Designing a minibinder against an actinomycete DUF2249 protein

The target is a DUF2249 domain-containing protein from Actinomycetes, and the sequence used here may be just one domain of it. The site of interest spans a helix, a neighboring strand and the loops beside them.

Target sequence: MKNLSILRRNTVMSLPISEKKGGCGCGHHNETPTLDARDLSPAIRHGAILGAIGQLQSGSSMDLIAPHNPLPLLEQVYELFGASVEITYVSEDPWTLNFAKS

Starting binder, 85 residues: RKVKFKFEDDDDDEEGEYEEEIVLELFIGQARSVRNRLRRNGGGFKRAIRQLKKMRDQIKEQMPDADPEKLEEADRLMDEVLRLS

Co-folded model of the target and the binder:
């Protein structure tokens, strides 16, 4: 009889609020997340990319789309992560690379 | 050990200064990826192949004392790419 206030604390009921946007969890474990760096401001581009790579879990990967072959960025990836991140070139139109964390 | 190197072959051809080991690893990775795709499809990647040719020439001229095992792997991969292209 003292637990009713818990119901009121669920401001939004924490229940049915789902991001019903695509995404759903169960269906696509093979989909590789993609970061399109062409949409990123130059001022934050390297930091955003390095941050995304740094948050990859072991065994996970991501794709990066870049406006050109991003070799200065790749130097930073090598220095920060070394062999723990494998870089594979996927395509040249547009330039697309895969980063796989081991 | 750093080397002056130019990776971009399009509009902005500015040389940068990079670690030799990184240059070799990036070349080998790109060449291997292109070779694997050429093995599957038999064609394509003409822009990447042109870039690889330029990179190999620079590696041979500017990095003759780099890791000999990686230099050999780089040459082997480039020869395969050229044979398949």
């Amino acid at each position: 009889m003292k637990n009713l206030s818990i119901l009121r604390r669920n401001t939004v009921m924490s229940l049915p609020i789902s991001e019903k946007k695509g995404g759903c969890g169960c269906g696509h474990h093979n989909e590789t997340p993609t970061l399109d760096a062409r949409d990123l401001s130059p001022a934050i581009r390297h930091g955003a990319i390095l941050g995304a790579i740094g948050q990859l879990q072991s065994g996970s990967s991501m794709d990066l789309i870049a406006p050109h072959n991003p070799l200065p960025l790749l130097e930073q990836v090598y220095e920060l992560f070394g062999a723990s991140v494998e870089i594979t070139y996927v395509s040249e139109d547009p330039w697309t690379l895969n980063f796989a964390k081991s | 050990r750093k080397v002056k190197f130019k990776f971009e072959d399009d509009d902005d051809d500015e040389e940068g200064e990079y670690e030799e080991e990184i240059v070799l690893e990036l070349f080998i990775g790109q060449a291997r990826s292109v070779r694997n795709r050429l093995r599957r499809n038999g064609g394509g990647f003409k822009r990447a192949i042109r870039q690889l040719k330029k990179m190999r020439d620079q590696i041979k001229e500017q990095m003759p004392d780099a890791d000999p095992e990686k230099l050999e792997e780089a040459d082997r991969l480039m020869d395969e790419v050229l044979r398949l292209s």

All structures and binding effects described here come from computation, not from experiment. Each candidate mutates the current lead, the best binder so far, and is compared with it. The starting design, which has no reliably modelled position on the target, is the first to hold that role.

The first candidate changes isoleucine 22 to tyrosine in the binder's first helix and glutamine 51 to leucine in its second. Neither original residue has contacts that can be assigned. Predicted binding is reduced, and the pair is dropped. This candidate also lacks a dependable placement, so contacts cannot explain the difference, and neither mutation can be singled out.

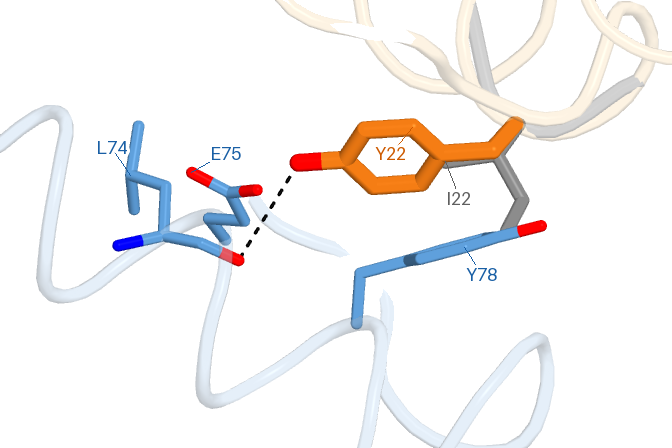
Isoleucine 22 to tyrosine with target Leu74, Glu75 and Tyr78; in the close-ups, the old side chain is gray, the new one orange and the target's residues blue. Each close-up shows one of several predicted models, with close polar atoms joined by dashes; the text counts only contacts that most of the models share.

Next comes arginine 37 to lysine, in the first helix, again with no known contacts for the old residue. Predicted affinity rises, and this candidate becomes the current lead. The binder now takes a definite position, with Lys37 resting against the target's Val90 and hydrogen bonding to its backbone. Both side chains are positive, so the slimmer tip of lysine may simply fit better beside the target's strand.

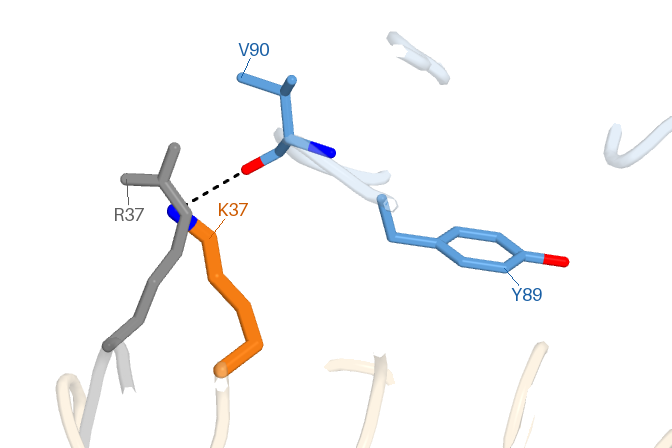
Arginine 37 to lysine, with target Tyr89 and Val90.

Aspartate 12 to histidine, in the binder's second strand, is paired with lysine 46 to arginine, in its second helix. Asp12 has no consistent partner, while Lys46 makes a backbone hydrogen bond to the target's Glu92. The modelled interaction gets stronger, and both mutations are carried forward. His12 lies against the target's His68, and Arg46 keeps the backbone bond. The binder also shifts, gaining hydrogen bonds from its Asp9 to target Trp95 and from its Gln30 to target Asn69. The histidine contact is a plausible contributor, but the credit belongs to the pair.

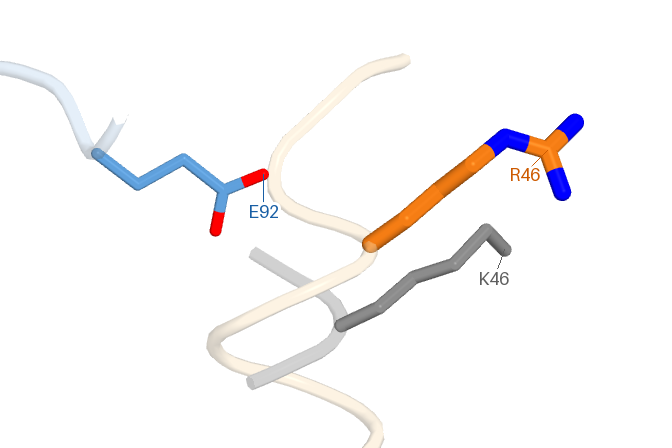
Lysine 46 to arginine, with target Glu92.

Glutamate 25 to tyrosine alters a first-helix residue that only grazes the target's Tyr78. Predicted binding is essentially unchanged, so the lead keeps its glutamate. The new ring does lie against Tyr78, which also gains a hydrogen bond from the binder's Glu21, while binder Leu26 trades contact with target Glu75 for target Leu71. These rearrangements apparently add up to little net benefit.

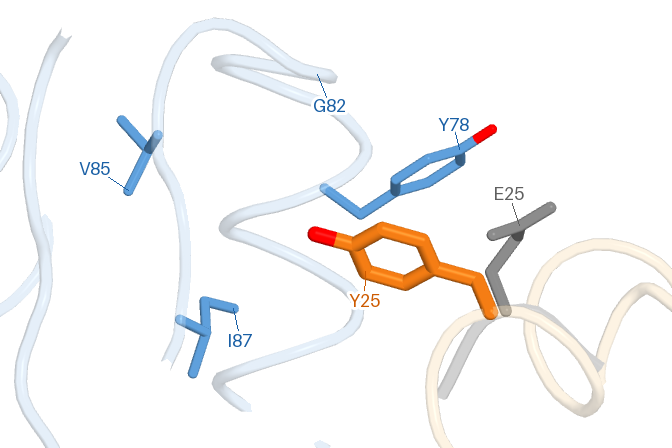
Glutamate 25 to tyrosine, with target Tyr78, Gly82, Val85 and Ile87.

In the second strand, tyrosine 18 to lysine replaces a ring that leans on Glu75 of the target's helix. Predicted affinity falls sharply, and the binder no longer has a reliable placement. Lysine might seem a natural partner for glutamate, but the broad tyrosine ring probably supplies packing that a flexible, charged chain cannot.

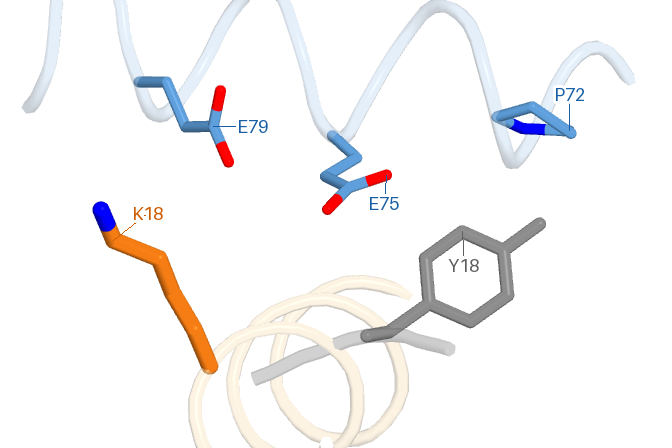
Tyrosine 18 to lysine, with target Pro72, Glu75 and Glu79.

Methionine 55 to glycine removes a second-helix side chain that brushes the target's Leu71. This candidate scores far below the lead, with no settled binding position. So light a contact hardly explains the loss. Glycine favors helices poorly and leaves a gap where methionine sat, so the damage may be to the binder's own structure.

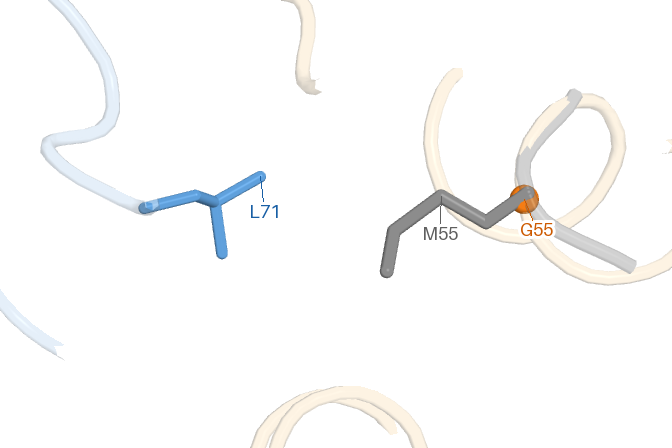
Methionine 55 to glycine, with target Leu71.

In the same helix, glutamine 51 to asparagine shortens a residue that hydrogen bonds to the target's Asn69 and touches both Asn69 and Trp95. The modelled interaction gets much weaker, and the binder's position becomes uncertain. Asparagine offers the same amide on a chain one carbon shorter, which suggests that reach matters here as well as chemistry.

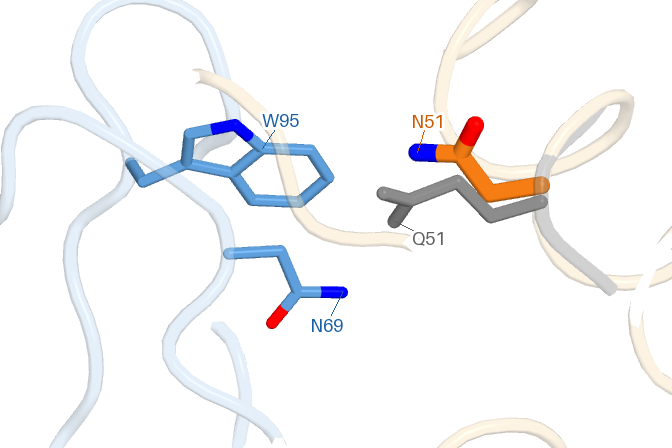
Glutamine 51 to asparagine, with target Asn69 and Trp95.

Aspartate 11 to glutamate lengthens a residue in the loop between the binder's strands, where it has only slight contact with the target's His68. Predicted binding is greatly reduced, and no dependable arrangement emerges. The contacts offer little explanation. Aspartate often supports tight turns, and glutamate may hold this loop less well.

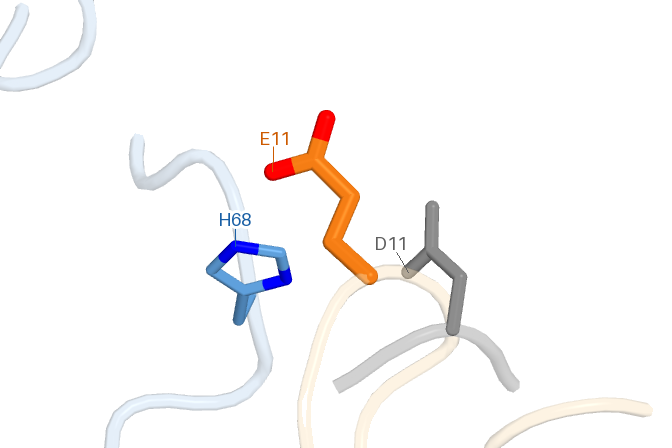
Aspartate 11 to glutamate, with target His68.

Back in the first helix, glutamine 30 to aspartate changes a residue that hydrogen bonds to the target's Asn69 and sits against its Tyr89. The mutation is predicted to destabilize the complex severely, leaving the binder without a clear placement. A short, negative side chain is probably a poor match here, since burying a charge near aromatic and aliphatic groups costs it favorable interactions with water.

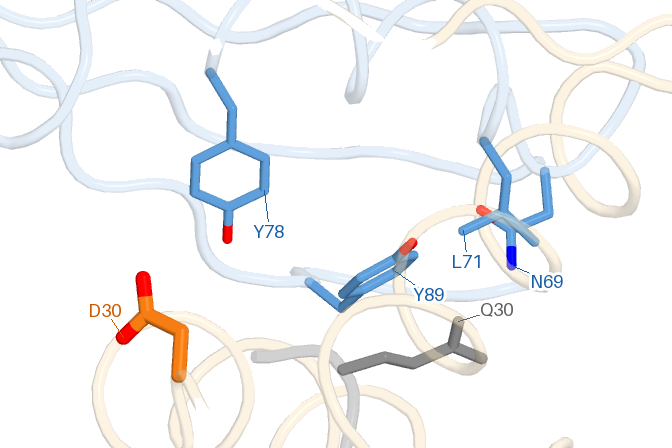
Glutamine 30 to aspartate, with target Asn69, Leu71, Tyr78 and Tyr89.

Phenylalanine 45 to tyrosine adds a hydroxyl in the loop between the binder's helices. Phe45 covers the target's Val90, Ser91 and Glu92 and makes a backbone hydrogen bond to Glu92. Predicted affinity falls steeply, and the model cannot place the binder with confidence. The ring may occupy a snug space that offers the hydroxyl neither room nor a partner.

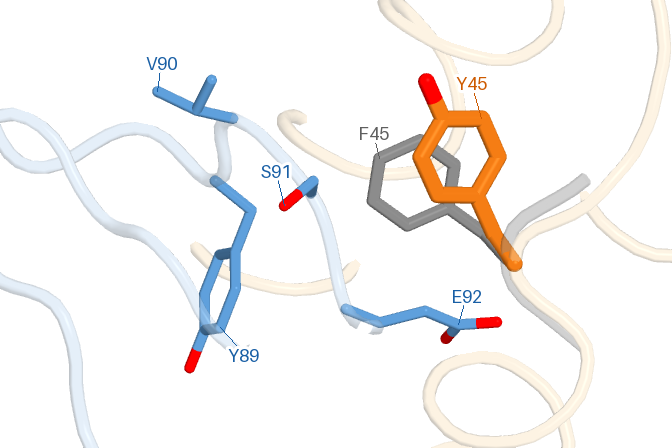
Phenylalanine 45 to tyrosine, with target Tyr89, Val90, Ser91 and Glu92.

In the binder's first strand, phenylalanine 7 to methionine replaces a ring that rests on the target's Leu71 and Pro72. The candidate scores well below the lead and has no trustworthy placement. Methionine is also hydrophobic, so what it lacks is probably the flat, rigid face that aromatic rings present to proline and leucine.

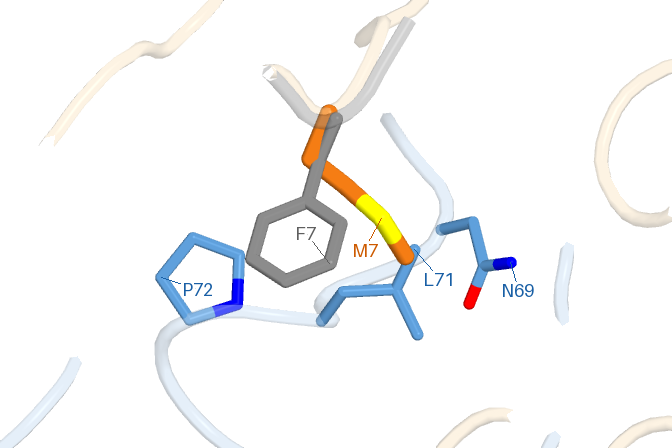
Phenylalanine 7 to methionine, with target Asn69, Leu71 and Pro72.

Leucine 26 to valine trims a first-helix residue that nestles against the target's Leu74, Glu75 and Tyr78. The modelled interaction becomes far weaker, and the binding position is no longer defined. Valine is shorter and branches next to the backbone, so it likely both underfills this patch and suits the binder's helix less well.

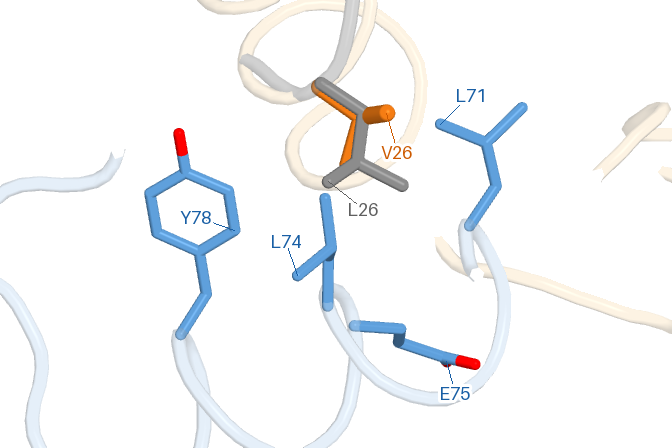
Leucine 26 to valine, with target Leu71, Leu74, Glu75 and Tyr78.

Glutamate 25 to tyrosine returns, now alongside serine 33 to threonine in the same helix. Glu25 skims the target's Tyr78, while Ser33 touches target Tyr89 and hydrogen bonds to its backbone. Predicted binding is heavily reduced, with no reliable placement. Because the tyrosine alone made little difference in this same lead, suspicion falls on the threonine, by itself or in combination. Its extra methyl group may crowd a close approach to the target's strand.

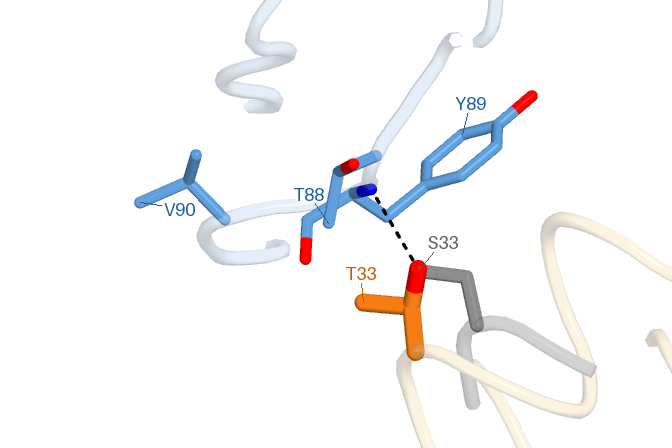
Serine 33 to threonine, with target Thr88, Tyr89 and Val90.

Another candidate combines glutamine 30 to asparagine with phenylalanine 45 to methionine. In the lead, Gln30 engages target Asn69 and Tyr89, and Phe45 spans target Val90 to Glu92. Predicted affinity falls, although the binder keeps a defined position. Asn30 touches target Leu71 and Tyr89, hydrogen bonding to Tyr89 instead of Asn69. Met45 meets target Tyr89 and Glu92 but gives up Val90, Ser91 and the backbone bond to Glu92. Binder Ser33 also loses its bond to the Tyr89 backbone. A looser grip on the target's strand is a likely cause, though it cannot be assigned to either mutation alone.

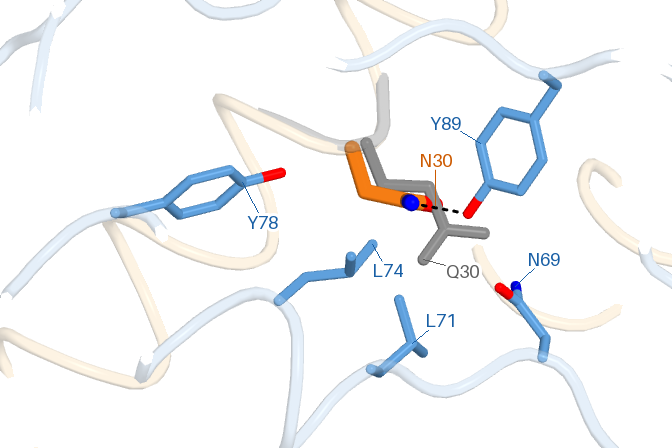
Glutamine 30 to asparagine, with target Asn69, Leu71, Leu74, Tyr78 and Tyr89.

Glutamine 30 to methionine exchanges the amide that bonds to target Asn69 and touches target Tyr89 for a nonpolar chain of similar length. Predicted binding is greatly improved, and this candidate becomes the current lead. Met30 gives up the hydrogen bond but fits against both Tyr89 and Trp95, while the binder's Leu26 and Met55 settle onto target Leu71. This part of the target appears to prefer a long hydrophobic side chain, a reading that also fits the results with the shorter, polar aspartate and asparagine.

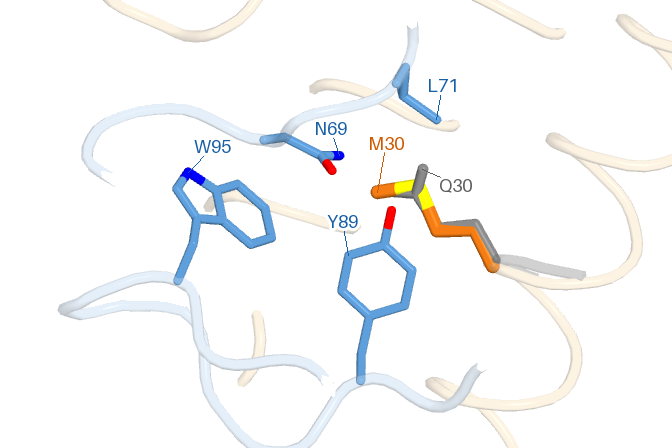
Glutamine 30 to methionine, with target Asn69, Leu71, Tyr89 and Trp95.

Phenylalanine 7 to asparagine is then tried with phenylalanine 45 to valine. Phe7 lies on the target's Leu71 and Pro72, and Phe45 on its Val90, Ser91 and Glu92. Together the mutations are predicted to destabilize the complex strongly, and the binder's placement becomes unreliable. Their effects cannot be separated, but losing aromatic surface at both places probably costs packing, in line with the earlier substitutions there.

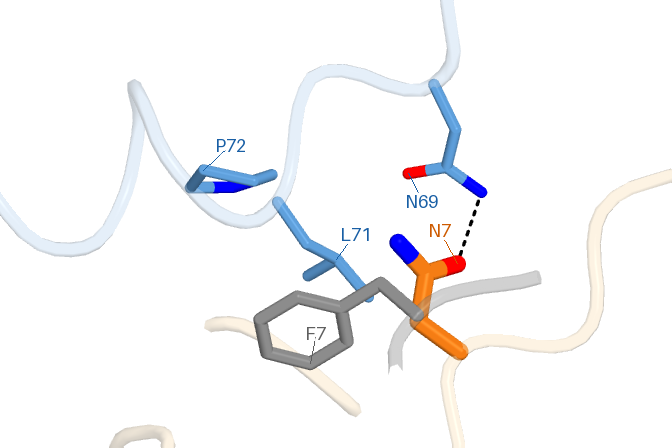
Phenylalanine 7 to asparagine, with target Asn69, Leu71 and Pro72.

The best design overall is the Met30 lead, which carries aspartate 12 to histidine, glutamine 30 to methionine, arginine 37 to lysine and lysine 46 to arginine. Its predicted binding is greatly improved over the start, and its interface is modelled with confidence.

Final binder: RKVKFKFEDDDHDEEGEYEEEIVLELFIGMARSVRNKLRRNGGGFRRAIRQLKKMRDQIKEQMPDADPEKLEEADRLMDEVLRLS

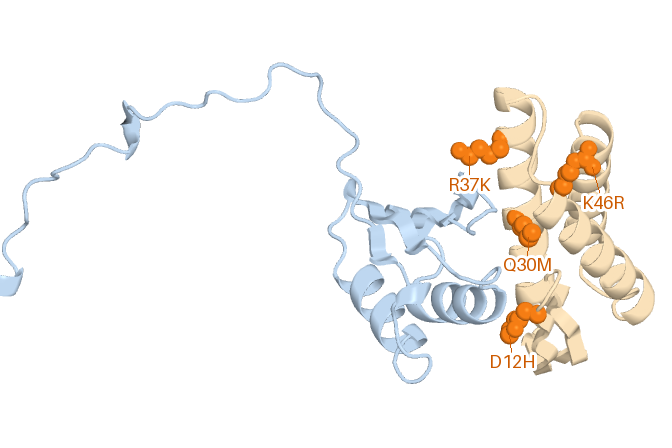
The whole final complex, with the target in pale blue, the binder in pale orange and the side chains that differ from the start as orange spheres.

The predictions favor a binder that covers the target's hydrophobic residues with closely fitting side chains. In the binder, that means a long nonpolar Met30 against target Tyr89 and Trp95, Leu26 and Met55 around target Leu71, and aromatic rings at Phe7 for target Leu71 and Pro72, Tyr18 for target Glu75, and Phe45 for target Val90 to Glu92. Binder position 25 is more forgiving, accepting glutamate or tyrosine.

Around this core, the predictions favor polar residues of the right length: a small Ser33 at the backbone of target Tyr89, Lys37 beside target Val90, Gln51 reaching target Asn69, and Asp11 and His12 at target His68. The modelled interface also includes hydrogen bonds from binder Asp9 to target Asn69 and Trp95, backbone bonds from binder residues 46 to 48 to target Glu92, and a salt bridge from binder Arg47 to target Asp93, although these are not tested individually.

The predictions argue against a negative charge at binder position 30, glycine at 55, shorter side chains at 26 and 51, replacing the rings at 7, 18 and 45, and added bulk at 11 and probably 33. At this site, even a single carbon or hydroxyl can decide whether the modelled complex holds together.